The binder, a 63-residue minibinder, covered a surface made mostly of loops, along with a few helix residues, on a thioredoxin-like fold domain-containing protein from the Terrabacteria group. All structures and binding effects described here were computed, not measured.

Target sequence: MTQRLIEVFTADCPLCHPTVQLVQELACPACEIQIWHLGADDATQGREQAAQYGIHRVPAVVVDGKLADCCQNQQPISRESLIQAGVGQG

Starting binder: MSEQELYFKAVDEILERLEKNLSKEEIRAIIDAVAKETGFEFKVYFLKNGSIIIAPLRILPRN

The predicted pose of the binder on its target:
């Protein structure tokens, strides 16, 4: 099994929660999920990581270092868009 | 339309208005205008590389 790193950037808001839950449901058993809480007091690392990926809004999902396409358009983050980004592959 | 779709639409409106060289004060004014129009509360994180991150945030109750 190939280990996959999935990074989720969240402000811990009601609008972010469904995305976090969906990623956790879809991720393969060997997948590693890193949740970056950008509103936390110690969020410097998560904000630097977001800058690295060119993230401008949350919630956002990065799969193996690549920002999911759904996070670059107006479409809601959905089960289908996360699968297309590779969240459930492994 | 879901709240997430409405939120992303609002953020896209903000980002479109940020196409030019704007001050932080002008950026906040744009964000505040969109927040008033949509009913969302936004948080803005200004990053080291000069970009921003816009996050949805509920209005916190004041005690």
């Amino acid at each position: 099994m190939t280990q996959r790193l999935i990074e989720v950037f969240t402000a811990d808001c009601p609008l972010c929660h469904p995305t976090v839950q969906l990623v956790q449901e879809l991720a393969c058993p060997a997948c590693e999920i890193q949740i970056w809480h950008l509103g936390a007091d110690d969020a410097t690392q998560g904000r630097e990581q977001a800058a690295q990926y060119g993230i401008h809004r949350v919630p956002a999902v990065v799969v193996d270092g690549k920002l999911a396409d759904c996070c670059q358009n107006q479409q809601p983050i959905s089960r289908e868009s996360l699968i297309q980004a590779g969240v459930g592959q492994g | 339309m879901s709240e997430q779709e409405l939120y992303f639409k609002a953020v896209d409106e903000i980002l479109e208005r940020l196409e030019k060289n704007l001050s932080k004060e002008e950026i906040r004014a744009i964000i505040d205008a969109v927040a008033k129009e949509t009913g969302f509360e936004f948080k803005v994180y200004f990053l080291k590389n000069g970009s921003i991150i816009i996050a949805p945030l509920r209005i916190l109750p004041r005690n």

At the start, the binder's first helix lay across target L15, H56, R57 and the Q74–I77 loop. Its first strand met target L38, G39, R47 and A51, and its second strand made backbone hydrogen bonds with target H56 and V58. Each variant was built on the best design so far, called the parent.

Once L6R, F8T and D12H were introduced, the predicted interaction strengthened. Binder T8 kept the phenylalanine's contacts with target Q74, Q75 and P76 but not R57 or I77, H12 gave up a hydrogen bond to target Q74, and position 6 stayed off the interface. Binder Y7 now reached target R57, and binder L15 reached target Q74, so removing the bulky ring may have let the helix settle. This variant became the parent.

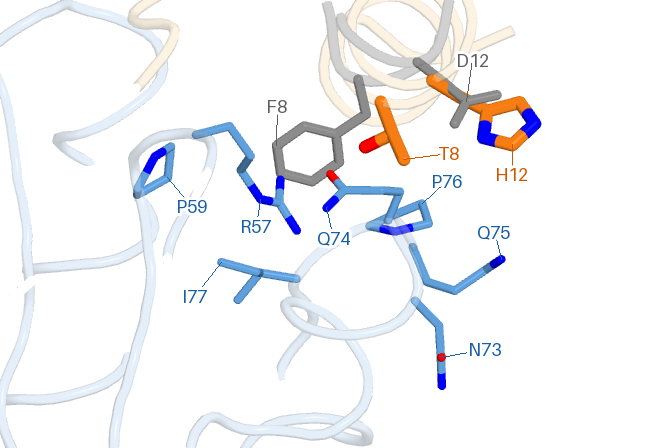
F8T and D12H near target R57, P59 and N73–I77, with old side chains gray, new ones orange and target residues blue. The close-ups each come from a single predicted structure, whose polar contacts are dashed; the discussion ignores those that don't recur across predictions.

By the model's reckoning, the Y7M and N49L variant was a far weaker binder than the parent. Binder Y7 had rested against target L15 and R57 and hydrogen-bonded to the V58 backbone, while binder N49 only grazed target A51. The variant could not be placed reliably, and the loss of the ring was the likelier cause.

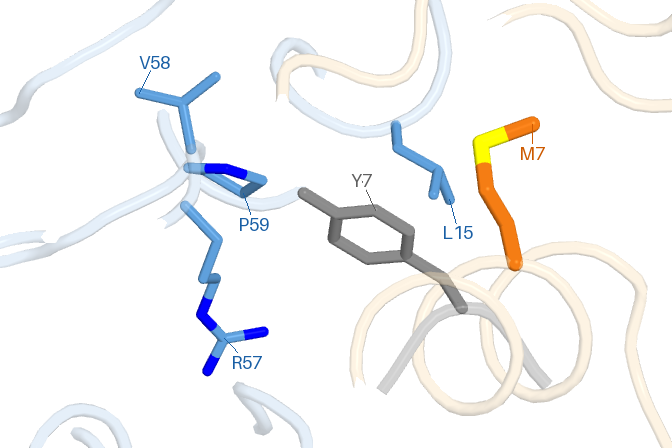
Y7M beside target L15, R57, V58 and P59.

With L15G and Y45R, expected affinity fell sharply, and no dependable complex emerged. Glycine removed the side chain that had met target H56 and Q74, and it tends to loosen helices. Arginine put a positive charge where binder Y45 had covered target L38, G39 and the positive R47. Either change could have been responsible.

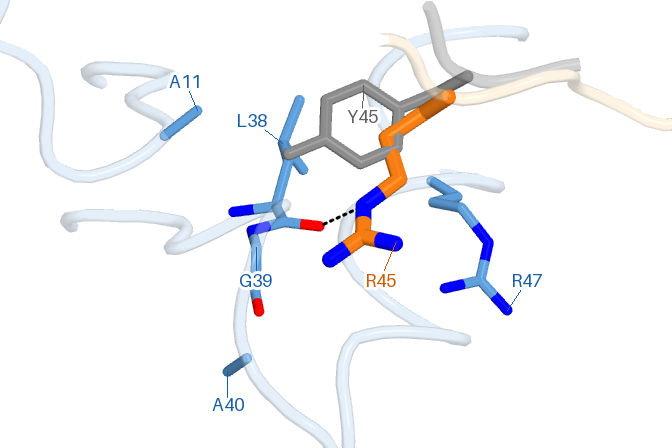
Y45R beside target L38, G39 and R47.

Predicted binding by the I53F, I54Q and I59W variant trailed far behind the parent's. On the second strand, binder I53 had fitted among target L38, I55, H56 and R57, binder I54 had paired its backbone with target H56 and V58, and binder I59 had touched target L15. The new binding mode was uncertain, but replacing three strand-favoring isoleucines plausibly disturbed that pairing.

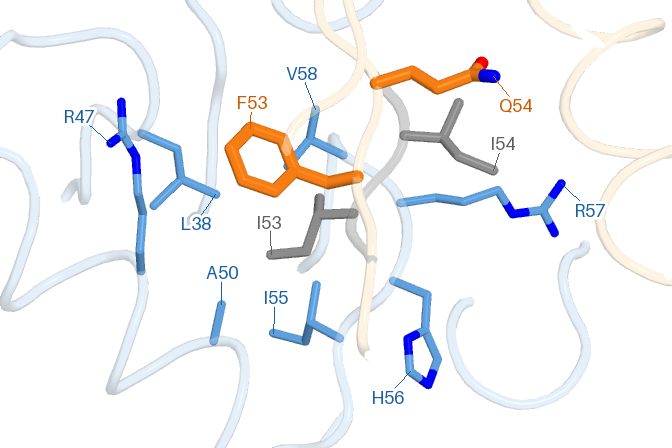
I53F and I54Q near target L38 and I55–V58.

Taken together, Y7F, T8D and K48P were a non-event for predicted binding, and the parent stayed. Binder F7 still lay against target L15 and R57 but lacked the hydroxyl that bonded to V58. Binder D8 left target P76 and formed a salt bridge with R57, while binder P48 lost the loop's bridge to target E48. Gains and losses may have cancelled.

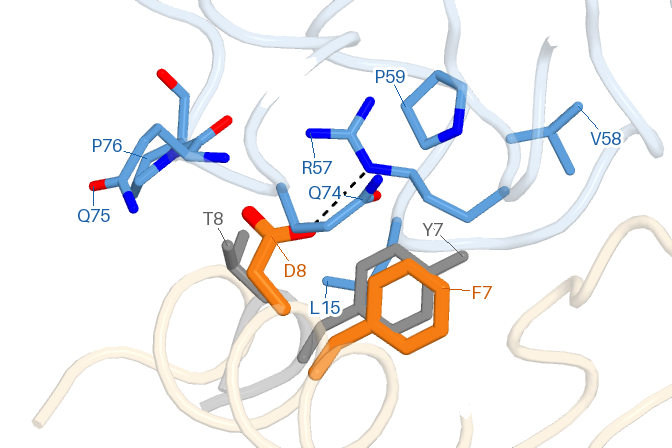
T8D and Y7F near target L15, R57, V58 and Q74–P76.

Once Y7W, T8V and L15V were in place, the modelled interaction weakened. Binder W7 kept only target L15, binder V8 traded target P76 for R57, and the shorter binder V15 no longer reached target H56 or Q74. Binder I53 also lost target H56. A new hydrogen bond from binder H12 to target Q74 apparently did not compensate.

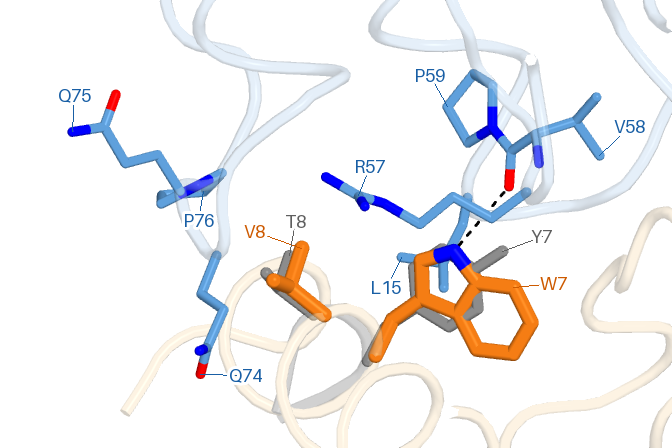
T8V and Y7W near target L15, R57, V58 and Q74–P76.

The model rated the Y7L, N49I and I52Y variant a much weaker binder, with no convincing placement on the target. Leucine lacked both the ring and the hydroxyl that binder Y7 had presented to target L15, R57 and V58. That seemed the likeliest cost, since binder N49 was peripheral and binder I52 held target H56 through its backbone.

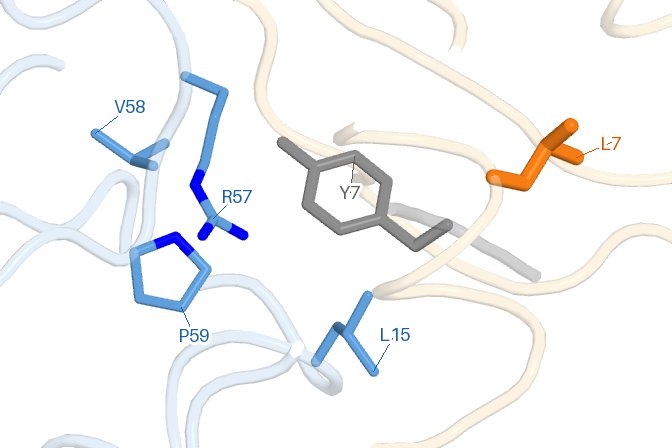
Y7L, laid onto the parent's pose, with target L15, R57 and V58.

With V11A, I52Y and P56D, affinity was predicted to drop steeply. Alanine shortened a helix side chain that had touched target R57, and aspartate put a charge where binder P56 had nestled against target C13, L15 and V58. Burying a carboxylate on such a nonpolar patch is usually costly, though there was no trustworthy structure to confirm it.

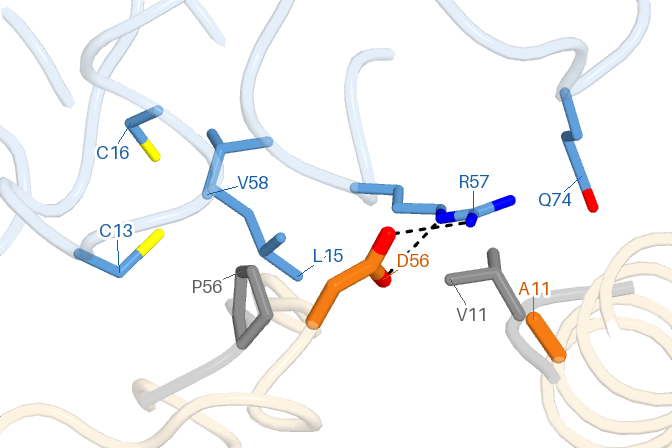
P56D and V11A near target C13, L15, R57 and V58.

Computed binding by the Y7R, I52R and I59N variant fell far short of the parent's, and its position on the target was unresolved. Binder Y7 and I59 had both covered target L15, which polar replacements would suit poorly. The arginines also added positive charge at positions that had met target R57 and H56.

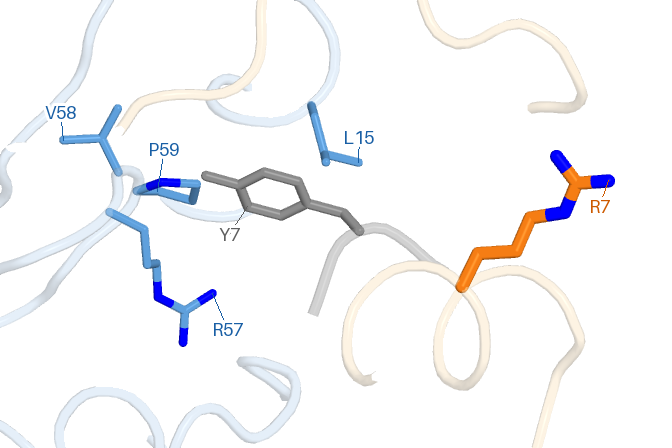
Y7R, overlaid on the parent's pose, with target L15, R57 and V58.

Y7L, K48D and I59E amounted to a predicted loss for binding. Binder L7 held target L15 but let go of R57 and V58. Reversing the charge at binder position 48 removed the salt bridge to target E48, and binder E59 only brushed target L15. All three sites lost contact, so none could be singled out.

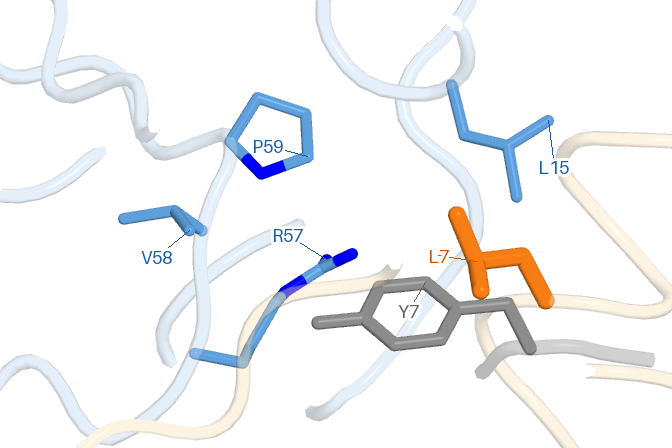
Y7L beside target L15, R57, V58 and P59.

Once H12R, Y45I and I52F were introduced, the computed interaction grew stronger. The long binder R12 lay against target Q74 and hydrogen-bonded to its backbone, where histidine had made no lasting contact. Binder I45 kept target L38 and R47 but not G39, and binder F52 preserved the backbone bond to target H56. The arginine offered the most visible explanation, though it was not tested alone. All three changes were carried forward.

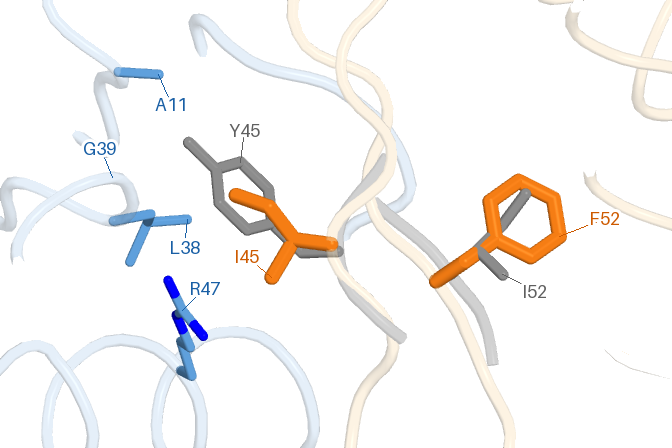
Y45I and I52F with target A11, L38, G39 and R47.

By the model's estimate, the Y7F and A55I variant was a stronger binder than the parent. Binder F7 gave up the hydrogen bond to target V58 but stayed against L15 and R57. Binder I55 packed against target A11 and V58, which alanine had scarcely reached, and binder Q4 and I59 gained contact with target I77 and P14, respectively. The added nonpolar contact probably outweighed the lost bond, and this variant became the parent.

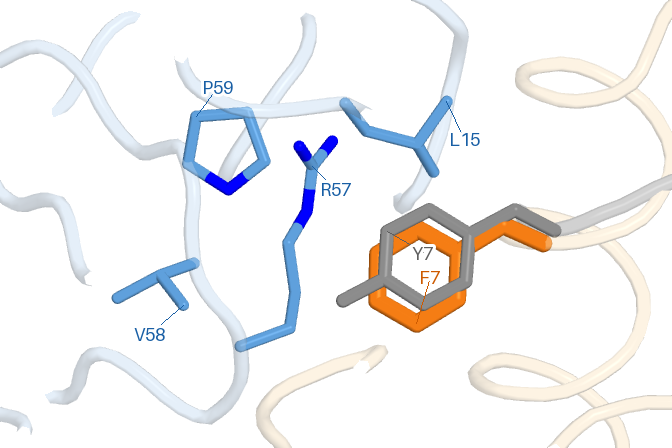
Y7F beside target L15, R57, V58 and P59.

With F7H, L15Q and I59L, expected affinity decreased greatly. Binder H7 kept the same neighbors with a more polar ring, and binder Q15 hydrogen-bonded to target Q74 but left H56. Binder L59 came away from target P14 and L15, and binder I45 from target L38. Thinner hydrophobic coverage may explain the result.

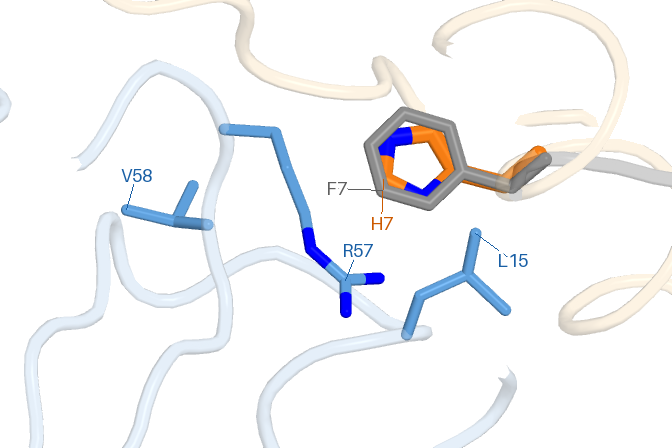
F7H beside target L15, R57 and V58.

Modelled binding by the V11Y, L15S and F52N variant lagged far behind the parent's. Binder Y11 reached target L15 and bonded to the V58 backbone, binder S15 met target R57 instead of H56 and Q74, and binder N52 kept its backbone bond. Binder Q4 lost its hold on target P76 and I77, suggesting that the helix had been displaced.

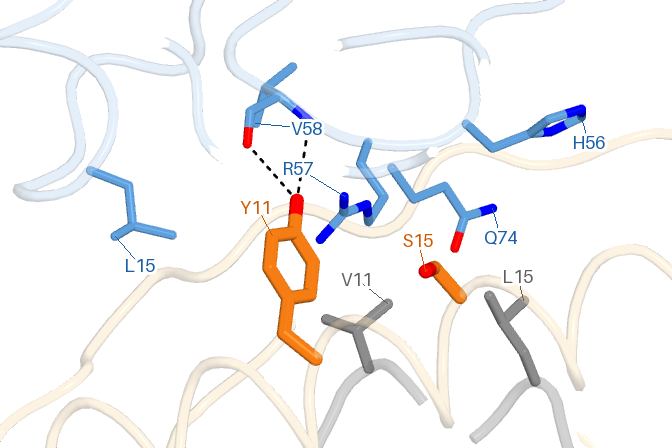
V11Y and L15S, with the parent laid onto the new pose, near target L15, H56–V58 and Q74.

L15I, I53M and P56R were a heavy loss for predicted binding and left no credible complex. A large, charged arginine seemed ill suited to replace proline against target C13, L15 and V58. The other two changes stayed nonpolar but reshaped side chains that had touched target H56, and may have contributed.

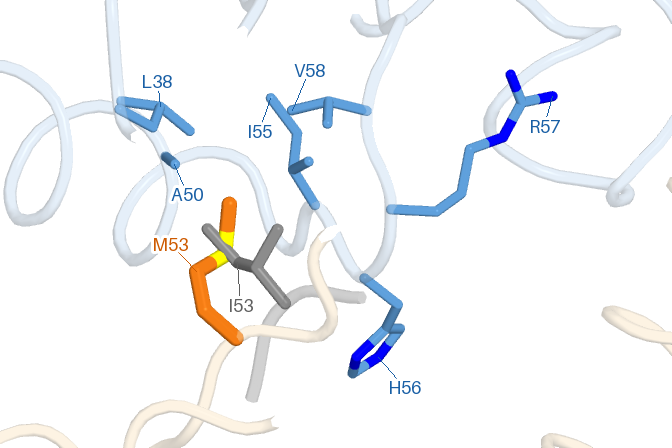
I53M, laid onto the parent's pose, near target L38 and I55–V58.

Once T8L, K48P and I55V were made, the predicted interaction weakened. Binder L8 added contact with target R57, binder P48 touched target R47 and E48 without the salt bridge, and the smaller binder V55 still met target A11 and V58. Contacts elsewhere were both gained and lost, so the structure gave no clear cause.

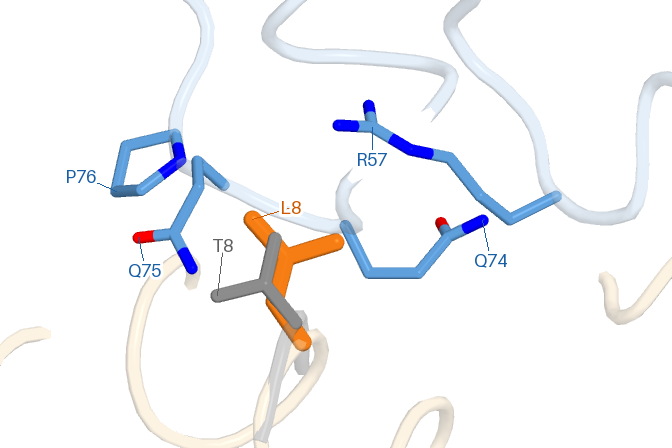
T8L beside target R57 and Q74–P76.

The model judged the Q4V, F7D and T8R variant a far weaker binder than the parent. Binder V4 lost the hydrogen bond to the target I77 backbone. Binder D7 formed a salt bridge with target R57 but set a charge against nonpolar target L15. Binder R8 bonded to the backbone of target P59 and Q75 while crowding the like-charged R57. The new polar contacts apparently did not repay these costs.

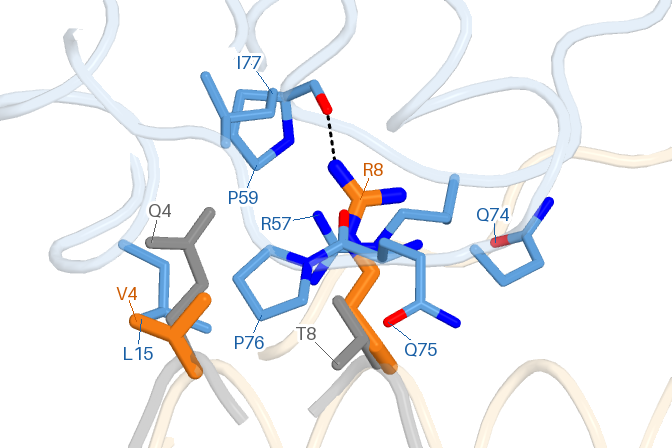
T8R and Q4V near target R57, P59 and Q74–I77.

With E5L and L15V, affinity was expected to decrease. Binder L5 touched target P76 as glutamate had, whereas binder V15 again fell short of target H56 and Q74. The shortened side chain at position 15 was therefore the more likely cause.

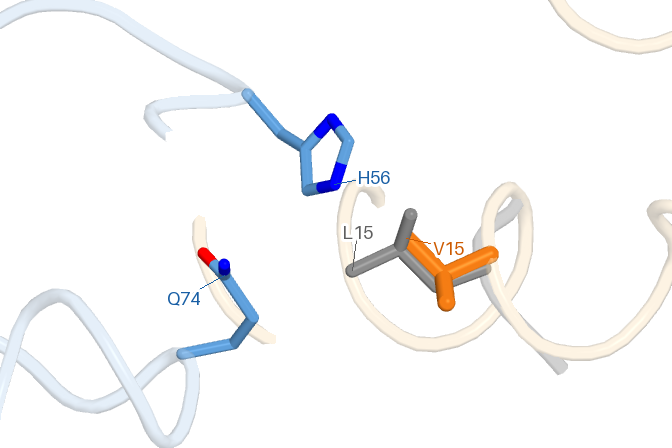
L15V beside target H56 and Q74.

The best design overall was the parent established by Y7F and A55I. It carried L6R, Y7F, F8T, D12R, Y45I, I52F and A55I relative to the start, had a confidently modelled interface, and was predicted to bind far better than the starting binder.

Final binder: MSEQERFTKAVREILERLEKNLSKEEIRAIIDAVAKETGFEFKVIFLKNGSFIIIPLRILPRN

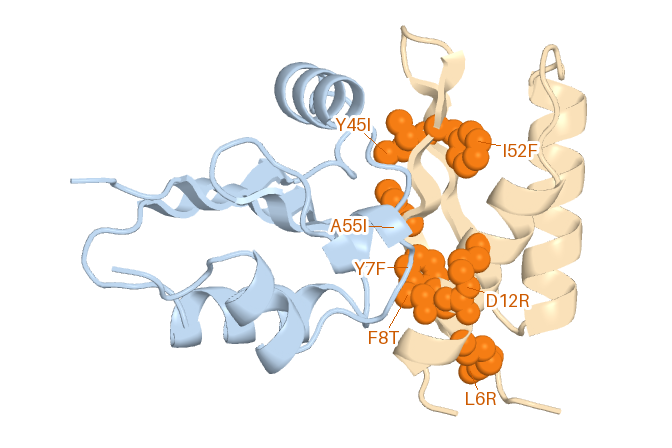
The final complex, with the target pale blue, the binder pale orange and side chains that differ from the start as orange spheres.

Because changes always came in groups, the preferences at single positions were inferences. The predictions favored a binder strand whose backbone paired with target H56 and V58 at positions 52 and 54, surrounded by nonpolar side chains: binder I53 on target L38, binder I55 on target A11 and V58, and binder P56 and I59 around target L15. Nearby, binder I45 sufficed for target L38 and R47, and binder K48 supplied a positive partner for target E48.

On the binder's helix, the predictions favored phenylalanine or tyrosine at position 7 against target L15 and R57, with the hydroxyl dispensable. They also favored a compact T8 and V11, a leucine at 15 to span target H56 and Q74, and hydrogen-bond donors at 4 and 12 for the backbone of the target's Q74–I77 loop. They disfavored charged or strongly polar side chains at binder positions 7, 56 and 59, a bulky ring at 11, and a shortened side chain at 15.